The starting design was a 66-residue minibinder against a SnoaL-like domain-containing protein. All structures and binding effects described here were computed, and none were measured.

Target sequence: MREKDLDKWVGRYRRAWETNDPKDIAALWTEDAVFYRRPDEEPVHGRDEIVRAWLEVADAAGETTFEYEVLGFGDGVGFVRGWTTYLTNPPTEFSNLWVVRLDRSGRAHEFTEWWMQAP

Starting design: SDDDEVFRELVRLRDEGDIDRIRALLEEFRRRNGDDDDDDSRYYLPTKGGKPVPYTYRQLRDKFLR

Computed backbone of the complex, before any changes:
């Protein structure tokens, strides 16, 4: 697994975010993946539950922008620096750090987001 | 919270395509928050990552009645 494999995964995440298609969302995760919306909160457990939680609060197409930079990847663990903007008035901006653990198939079995809201 | 329950009902009604019920619920939600005509109130909706995003009433309507 190389840094380009993390880049591919993030690209698929962006597509899932744009489409909100259950198949696109499900393709990101292993069956028993855990999704931490914050590092110290109870995660969403399992691919099916992740799809359900995602769709319940899905962002509509065009409501957000996301830019990112891969900081590193090794031994299946990746680090992604991100910037998410919600198109409120004024815009609501967040900076993000993603820690992503990929399996050999390129699916995530663990995802954790640290986020901070810009002043 | 009450806001979370209103949001889930809006999602349910949107999936059903019940535009009249969505409009009625949004107007009631606005009234309960004291947001008359000046669009000054903020409606915090849950997001995919759990981030709190403060939408104006106009943005809330656009999200559900678009």
């Amino acid at each position: 697994m190389r840094e380009k494999d993390l880049d591919k995964w993030v690209g698929r995440y962006r597509r899932a975010w744009e489409t909100n298609d259950p198949k696109d969302i499900a393709a990101l995760w292993t069956e028993d993946a855990v999704f931490y919306r914050r590092p110290d909160e109870e995660p969403v457990h399992g691919r099916d539950e992740i799809v359900r939680a995602w769709l319940e609060v899905a962002d509509a197409a065009g409501e957000t922008t996301f830019e990112y930079e891969v900081l590193g990847f090794g031994d299946g663990v990746g680090f992604v620096r991100g910037w998410t903007t919600y198109l409120t008035n004024p815009p609501t901006e967040f900076s993000n750090l993603w820690v992503v653990r990929l399996d050999r198939s390129g699916r995530a079995h663990e995802f954790t987001e640290w986020w901070m809201q810009a002043p | 919270s009450d806001d979370d329950e209103v949001f889930r009902e809006l999602v349910r009604l949107r999936d059903e395509g019940d535009i009249d019920r969505i409009r009625a619920l949004l107007e009631e939600f606005r009234r309960r928050n004291g947001d008359d005509d000046d669009d000054d109130s903020r409606y915090y909706l849950p997001t995919k990552g759990g981030k709190p995003v403060p939408y104006t009433y106009r943005q809330l309507r656009d999200k559900f009645l678009r």

A binder loop lay against the target's aromatic residues, with Thr47 on Tyr86, Lys48 on Tyr13, Trp17 and Trp54, Lys51 on Phe94 and Trp115, and Pro52 on Trp115. The following strand, Val53 to Tyr55, covered target Tyr86, Phe94, Thr92 and Thr88. From the binder's helices, Phe7 met target Val57, while Gln59 and Lys63 reached target Leu87 and Glu63. Each candidate was made from the best design so far, called the template.

## Candidate 1: Q59R

Binder Gln59, in helix 3, hydrogen-bonded to the backbone of target Leu87. The prediction flagged Q59R for a possible affinity loss. The variant could not be placed reliably, but arginine may have been too long for that backbone contact.

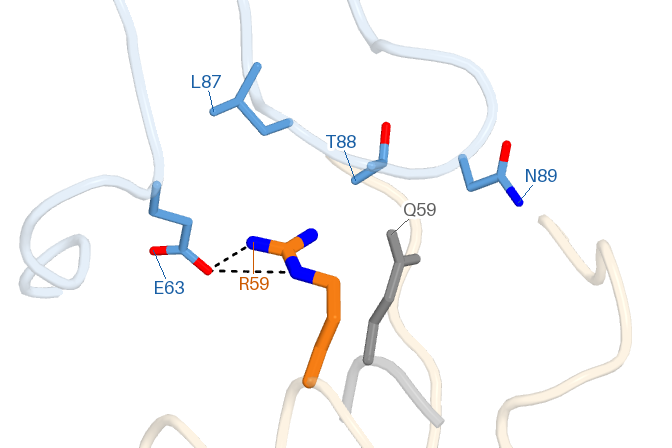
Q59R near target Glu63, Leu87, Thr88 and Asn89, with the old side chain gray, the new one orange and target residues blue. Throughout, dashed lines are the polar contacts of just the one model drawn; only those that persist from model to model count as bonds in the text.

## Candidate 2: K51D

Binder Lys51 lay on target Phe94 and Trp115 and formed a salt bridge with Glu113. On a quick pass, K51D seemed about neutral for predicted binding, and it was not kept. Asp51 still touched Phe94 and paired with target Arg38 instead. New hydrogen bonds to target Asn89 and Val57 may have offset the packing lost by binder Pro52 and Pro54.

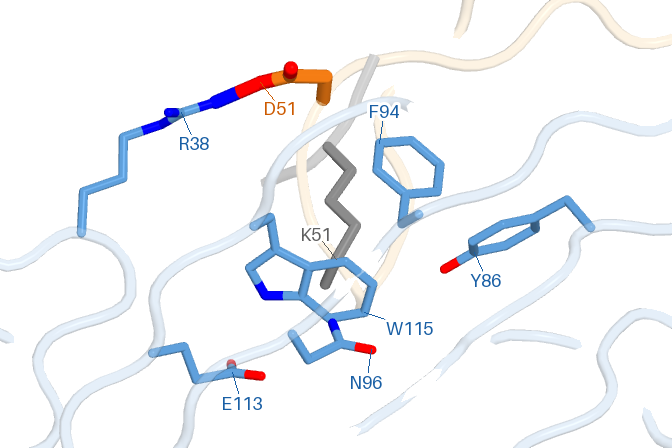
K51D among target Arg38, Phe94, Glu113 and Trp115.

## Candidate 3: Y55F and Q59I

Binder Tyr55 rested on target Thr88, and Gln59 bonded to the target's Leu87 backbone. For Y55F with Q59I versus the template, the predicted binding advantage went to the template. No dependable pose emerged. Both substitutions removed polar groups, and either could have been responsible.

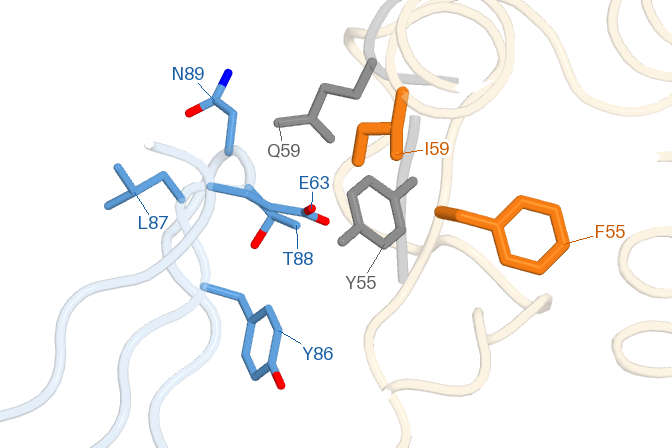
Y55F and Q59I beside target Tyr86, Leu87, Thr88 and Asn89.

## Candidate 4: R42F

Arg42, in a binder loop, only grazed target Asn89. Compared with the template, the binder carrying R42F showed a loss of predicted affinity. Its placement was uncertain, and so faint an original contact did not explain the loss.

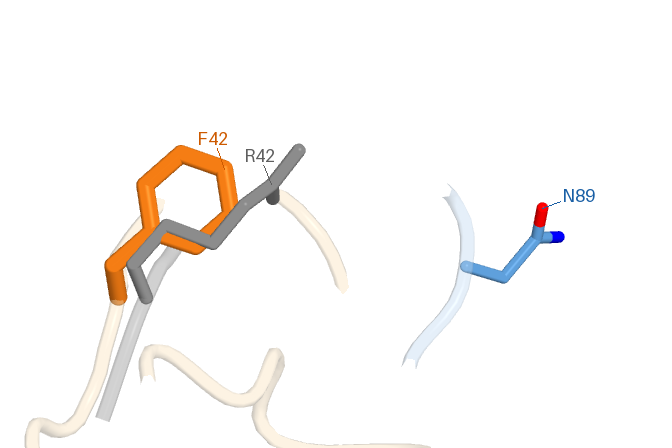
R42F beside target Asn89.

## Candidate 5: D15R and Q59D

Binder Asp15, in helix 1, had no lasting target contact, while Gln59 bonded to the backbone of target Leu87. The computed affinity of the D15R and Q59D variant came out ahead, and it became the template.

Asp59 packed against target Thr88 and hydrogen-bonded to the Asn89 backbone. Arg15 merely brushed target Leu55, but its neighbor Arg14 gained a hydrogen bond to the target's Ala58 backbone and a salt bridge with Glu63. Binder Val53 also reached target Thr92. Both helices may have seated better, though neither substitution could be credited alone.

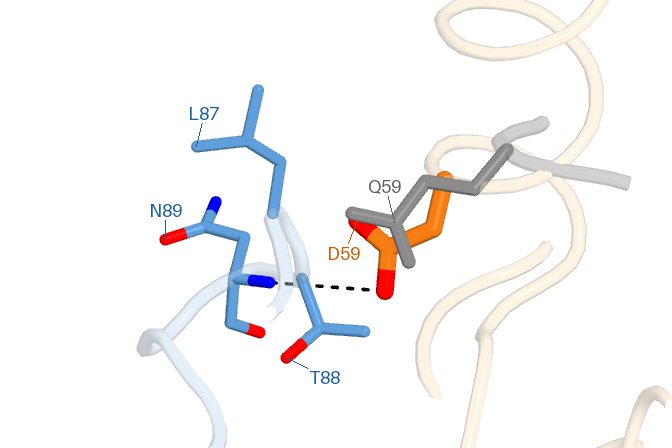
Q59D beside target Leu87, Thr88 and Asn89.

## Candidate 6: D59Y

D59Y put a ring where binder Asp59 had met target Thr88 and the Asn89 backbone. By prediction, the variant's affinity probably sank far below the template's. No convincing pose was found. As with arginine, the side chain may have been too large for this target loop.

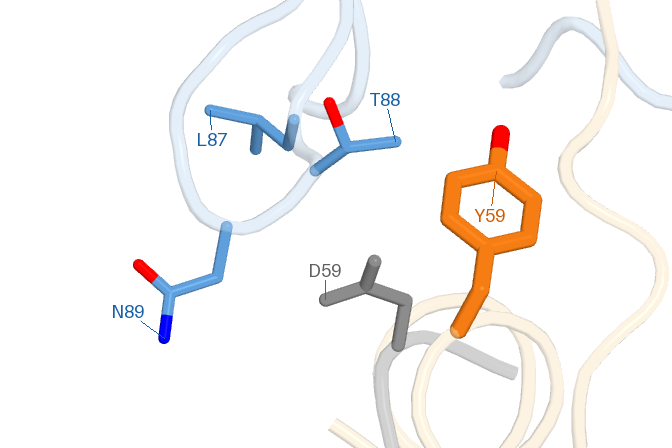
D59Y laid onto the template's pose, near target Leu87, Thr88 and Asn89.

## Candidate 7: G50L

Gly50, in the binder loop, made only glancing contact with target Trp115. G50L drew a flag for a possible large loss of computed affinity. The complex was poorly defined. Glycine allows backbone angles that other residues resist, and the loop may have needed them.

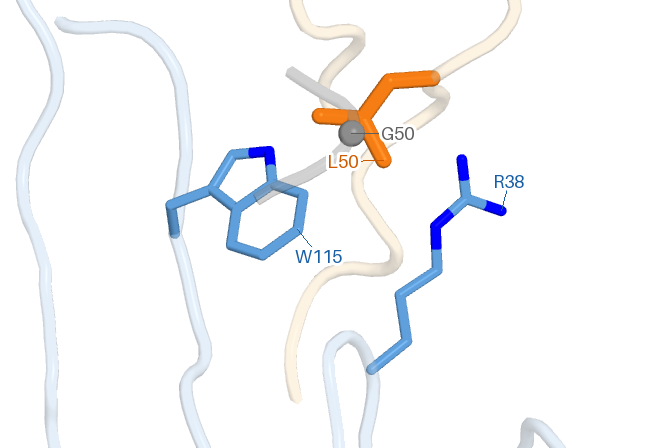
G50L near target Arg38 and Trp115.

## Candidate 8: G49H

The adjacent binder Gly49 lightly touched target Arg37, Glu113 and Trp115. At first look, G49H seemed to help predicted binding, and it was carried forward.

His49 hydrogen-bonded to target Tyr13 and packed against Tyr13, Trp17, Phe111 and Glu113. The loop also gained hydrogen bonds to target Arg37 and Asn96, although binder Thr47 left target Tyr86. The polar ring probably filled an aromatic-lined space that glycine had left empty.

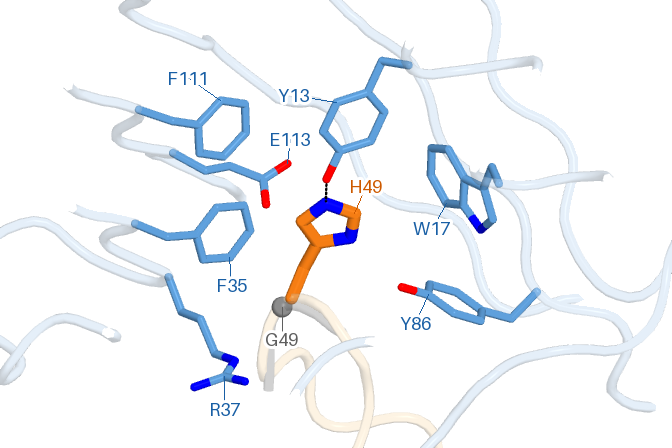
G49H among target Tyr13, Trp17, Phe111 and Glu113.

## Candidate 9: K63T

Binder Lys63, in helix 3, lay against target Glu63 and formed a salt bridge with it. Between K63T and the template, modelled binding favored the template by a wide margin. The variant had no settled pose, and short, neutral threonine presumably could not replace the charge pair.

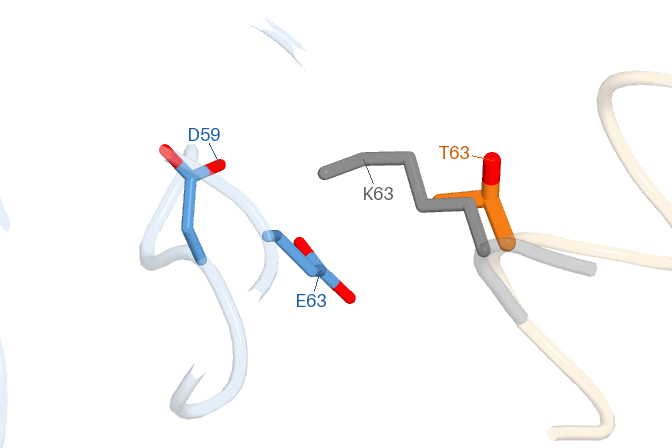
K63T laid onto the template's pose, near target Asp59 and Glu63.

## Candidate 10: G50D

In this template, the backbone of binder Gly50 hydrogen-bonded to target Arg38. The binder carrying G50D showed a large loss of predicted affinity by comparison. It could not be positioned with confidence. Similar losses with leucine and aspartate suggested that the loop needed glycine's flexibility or small size.

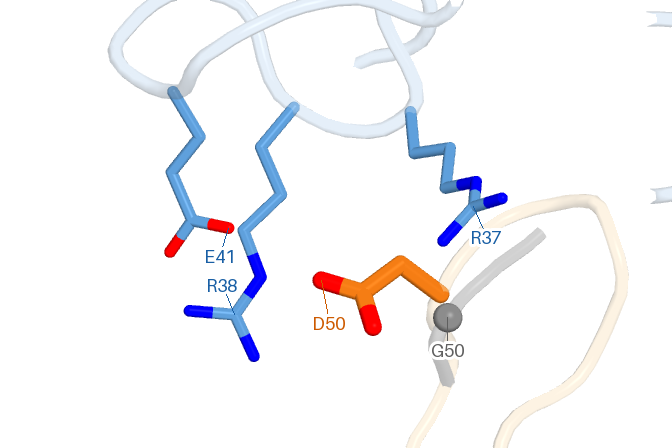
G50D near target Arg37, Arg38 and Glu41.

## Candidate 11: Y55S and D59L

Binder Tyr55 and Asp59 both touched target Thr88, and Asp59 also bonded to the Asn89 backbone. Set against the template, the expected affinity of the Y55S and D59L variant came out far behind. Its pose was unresolved. Losing the ring, the hydrogen bond or both may have loosened this edge.

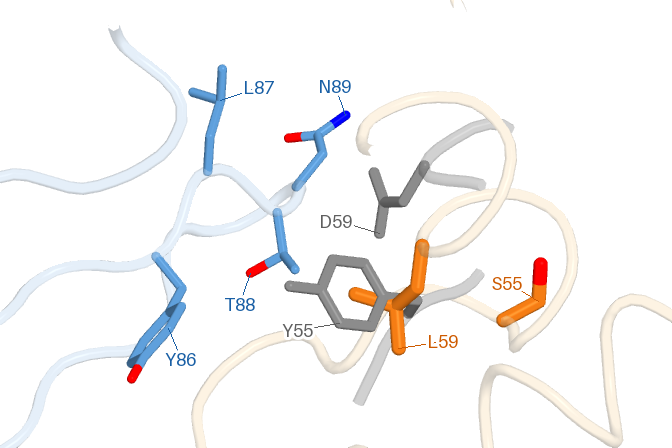
Y55S and D59L laid onto the template's pose, near target Tyr86, Leu87, Thr88 and Asn89.

## Candidate 12: T47I

Binder Thr47, in the loop, now only skimmed target Arg37 and Val57. The T47I variant's modelled affinity probably fell far below the template's. No reliable pose resulted, and threonine's sparse contacts did not account for the drop.

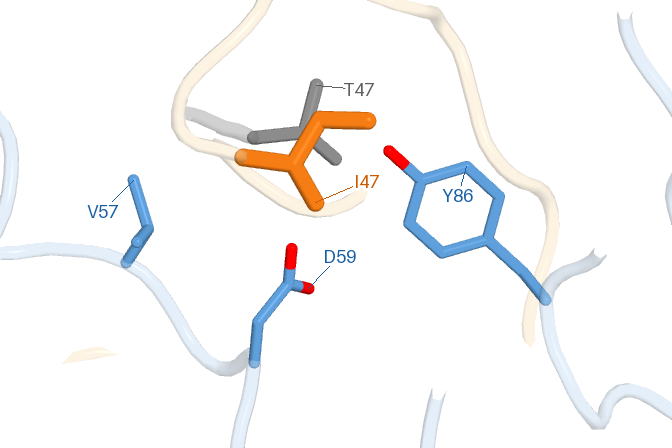
T47I near target Val57, Asp59 and Tyr86.

## Candidate 13: T47S and Y55E

Binder Thr47 sat at the fringe of target Arg37 and Val57, and Tyr55 leaned on target Thr88. T47S with Y55E was flagged for a possible large loss of predicted affinity. The binding mode was unclear. Every replacement of Tyr55 had accompanied a loss, hinting that tyrosine mattered, but none was tested alone.

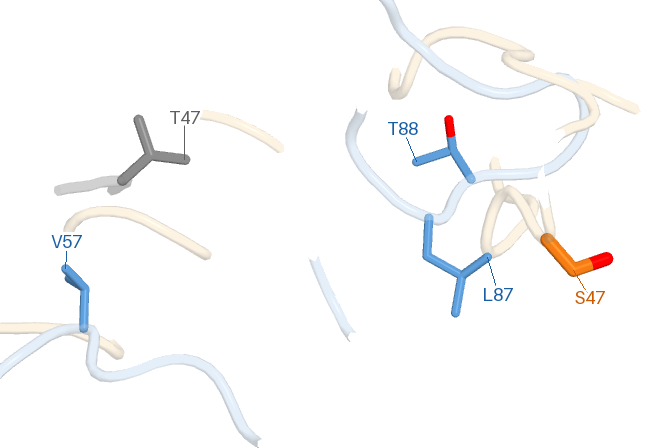
T47S laid onto the template's pose, near target Val57, Leu87 and Thr88.

## Candidate 14: K48W

Binder Lys48 lay along target Trp17 and Trp54, with its backbone bonded to Arg37. On a quick reading, K48W seemed to help computed binding, and the variant became the template.

Trp48 kept the backbone bond, hydrogen-bonded to target Tyr13, and nestled among Phe35, Arg37, Val44, Ile50, Ala53 and Trp54. Binder helix 1 gained packing on target Glu56, Val57 and Ala60, while binder His49 and Lys51 gave up some contacts. This largely nonpolar pocket probably suited a ring better than a charge.

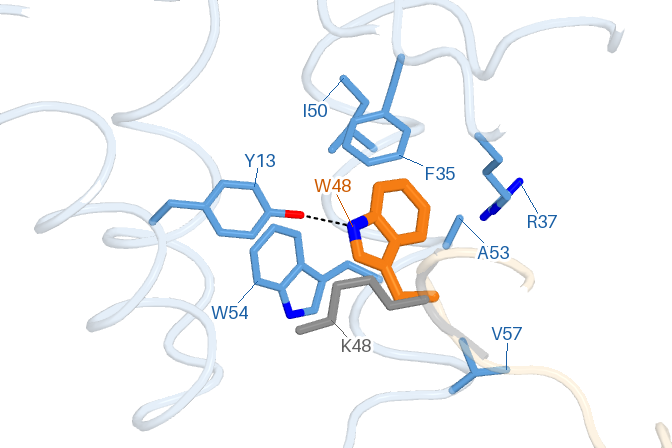
K48W among target Tyr13, Phe35, Arg37, Ile50, Ala53 and Trp54.

## Candidate 15: R15H and W48R

Binder Arg15 now hydrogen-bonded to the backbone of target Leu55, and Trp48 filled the pocket by target Phe35 and Trp54. For R15H with W48R versus the template, the predicted binding advantage lay heavily with the template.

His15 kept the Leu55 bond. Arg48 touched target Trp17 and Trp54, bonded to Asn20 and formed a salt bridge with target Asp59, while binder Phe7 and Arg8 lost their hold on target Val57 and Glu56. The new polar contacts apparently did not repay the lost packing, although R15H may also have contributed.

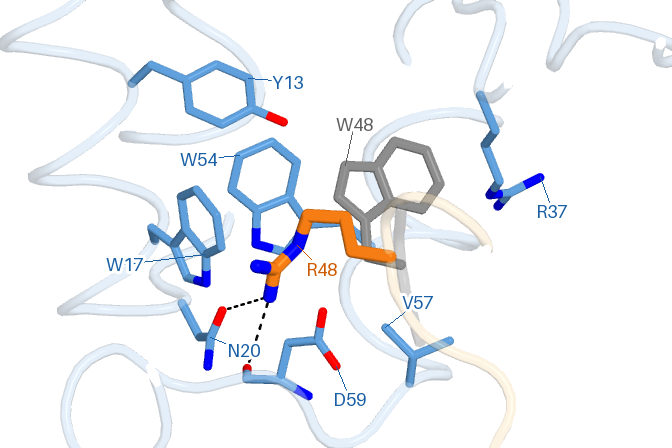
W48R among target Trp17, Asn20, Trp54 and Asp59.

## Candidate 16: W48P and K51Q

Binder Trp48 occupied that same pocket, and Lys51 contacted target Phe94, Trp115 and Glu113. Relative to the template, the binder carrying W48P and K51Q showed a gain in predicted affinity, and both substitutions were kept.

Pro48 sat on target Trp54, Val57 and Ala58. Gln51 retained the aromatic packing and traded the Glu113 salt bridge for a hydrogen bond to target Asn96. Binder His49 left target Trp98, Phe111 and Glu113, gaining a hydrogen bond to Trp17 and packing on Trp54, while binder Pro54 reached target Gln117. Proline may have stiffened the loop in a useful shape, but its effect could not be separated from glutamine's.

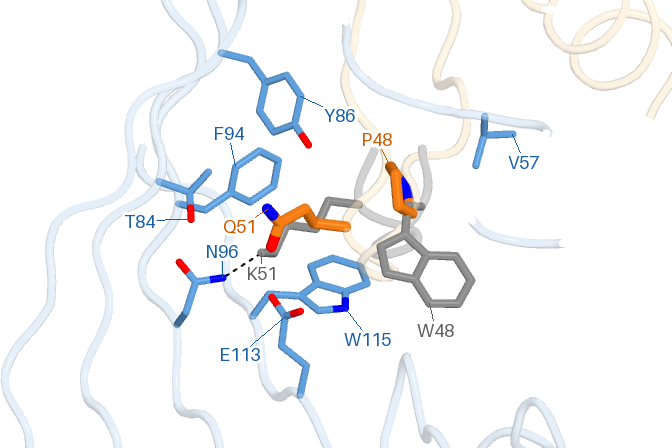
W48P and K51Q near target Val57, Phe94, Asn96, Glu113 and Trp115.

## Candidate 17: V53L

Val53, in the binder strand, fitted against target Tyr86 and Phe94. The V53L variant's computed affinity probably dropped far below the template's. No trustworthy pose was obtained. Leucine is longer and less inclined to form strands, so it may have disturbed a close fit.

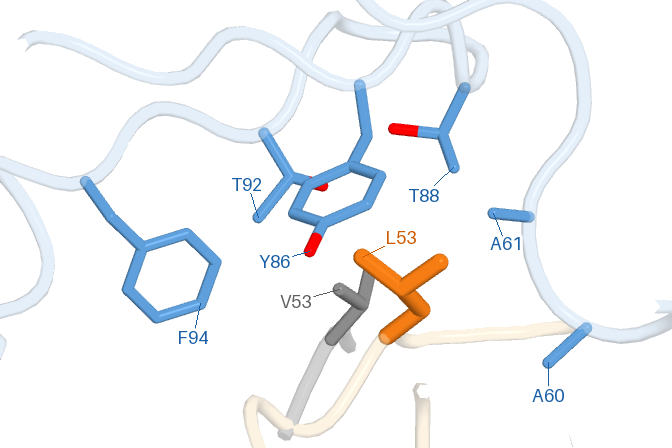
V53L near target Tyr86, Thr88, Thr92 and Phe94.

## The resulting design

Candidate 16 was the best overall, with predicted binding far better than the start's and a confidently modelled interface. It carried D15R, K48P, G49H, K51Q and Q59D.

Final sequence: SDDDEVFRELVRLRREGDIDRIRALLEEFRRRNGDDDDDDSRYYLPTPHGQPVPYTYRDLRDKFLR

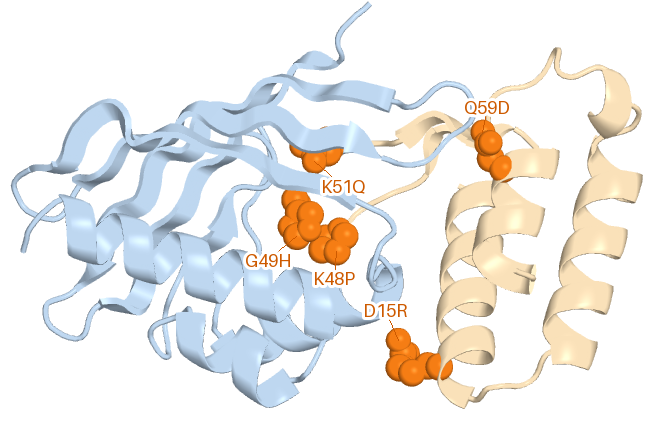
The whole final complex, with the target pale blue, the binder pale orange and side chains that differ from the start as orange spheres.

The predictions favored a binder loop fitted to the target's aromatic surface. That meant a hydrogen-bonding ring at binder position 49, against target Tyr13 and Trp17, and an uncharged packing residue at 48, against Trp54. Tryptophan served there, and proline together with binder Gln51 served better. Along the strand, compact Val53 suited target Tyr86 and Phe94.

At the edges, the predictions favored a short polar residue at binder position 59 for the target's Thr88 and Asn89, and binder Lys63 opposite target Glu63. Helix 1, carrying Arg14 and Arg15, lay along the target from Leu55 to Glu63. The substitutions to avoid in the binder were replacements of Gly50, bulky residues at 59, leucine at 53, isoleucine at 47, phenylalanine at 42 and loss of the charge at 63. Arginine at 48 and replacements of Tyr55 were also disfavored, though only on the evidence of paired substitutions.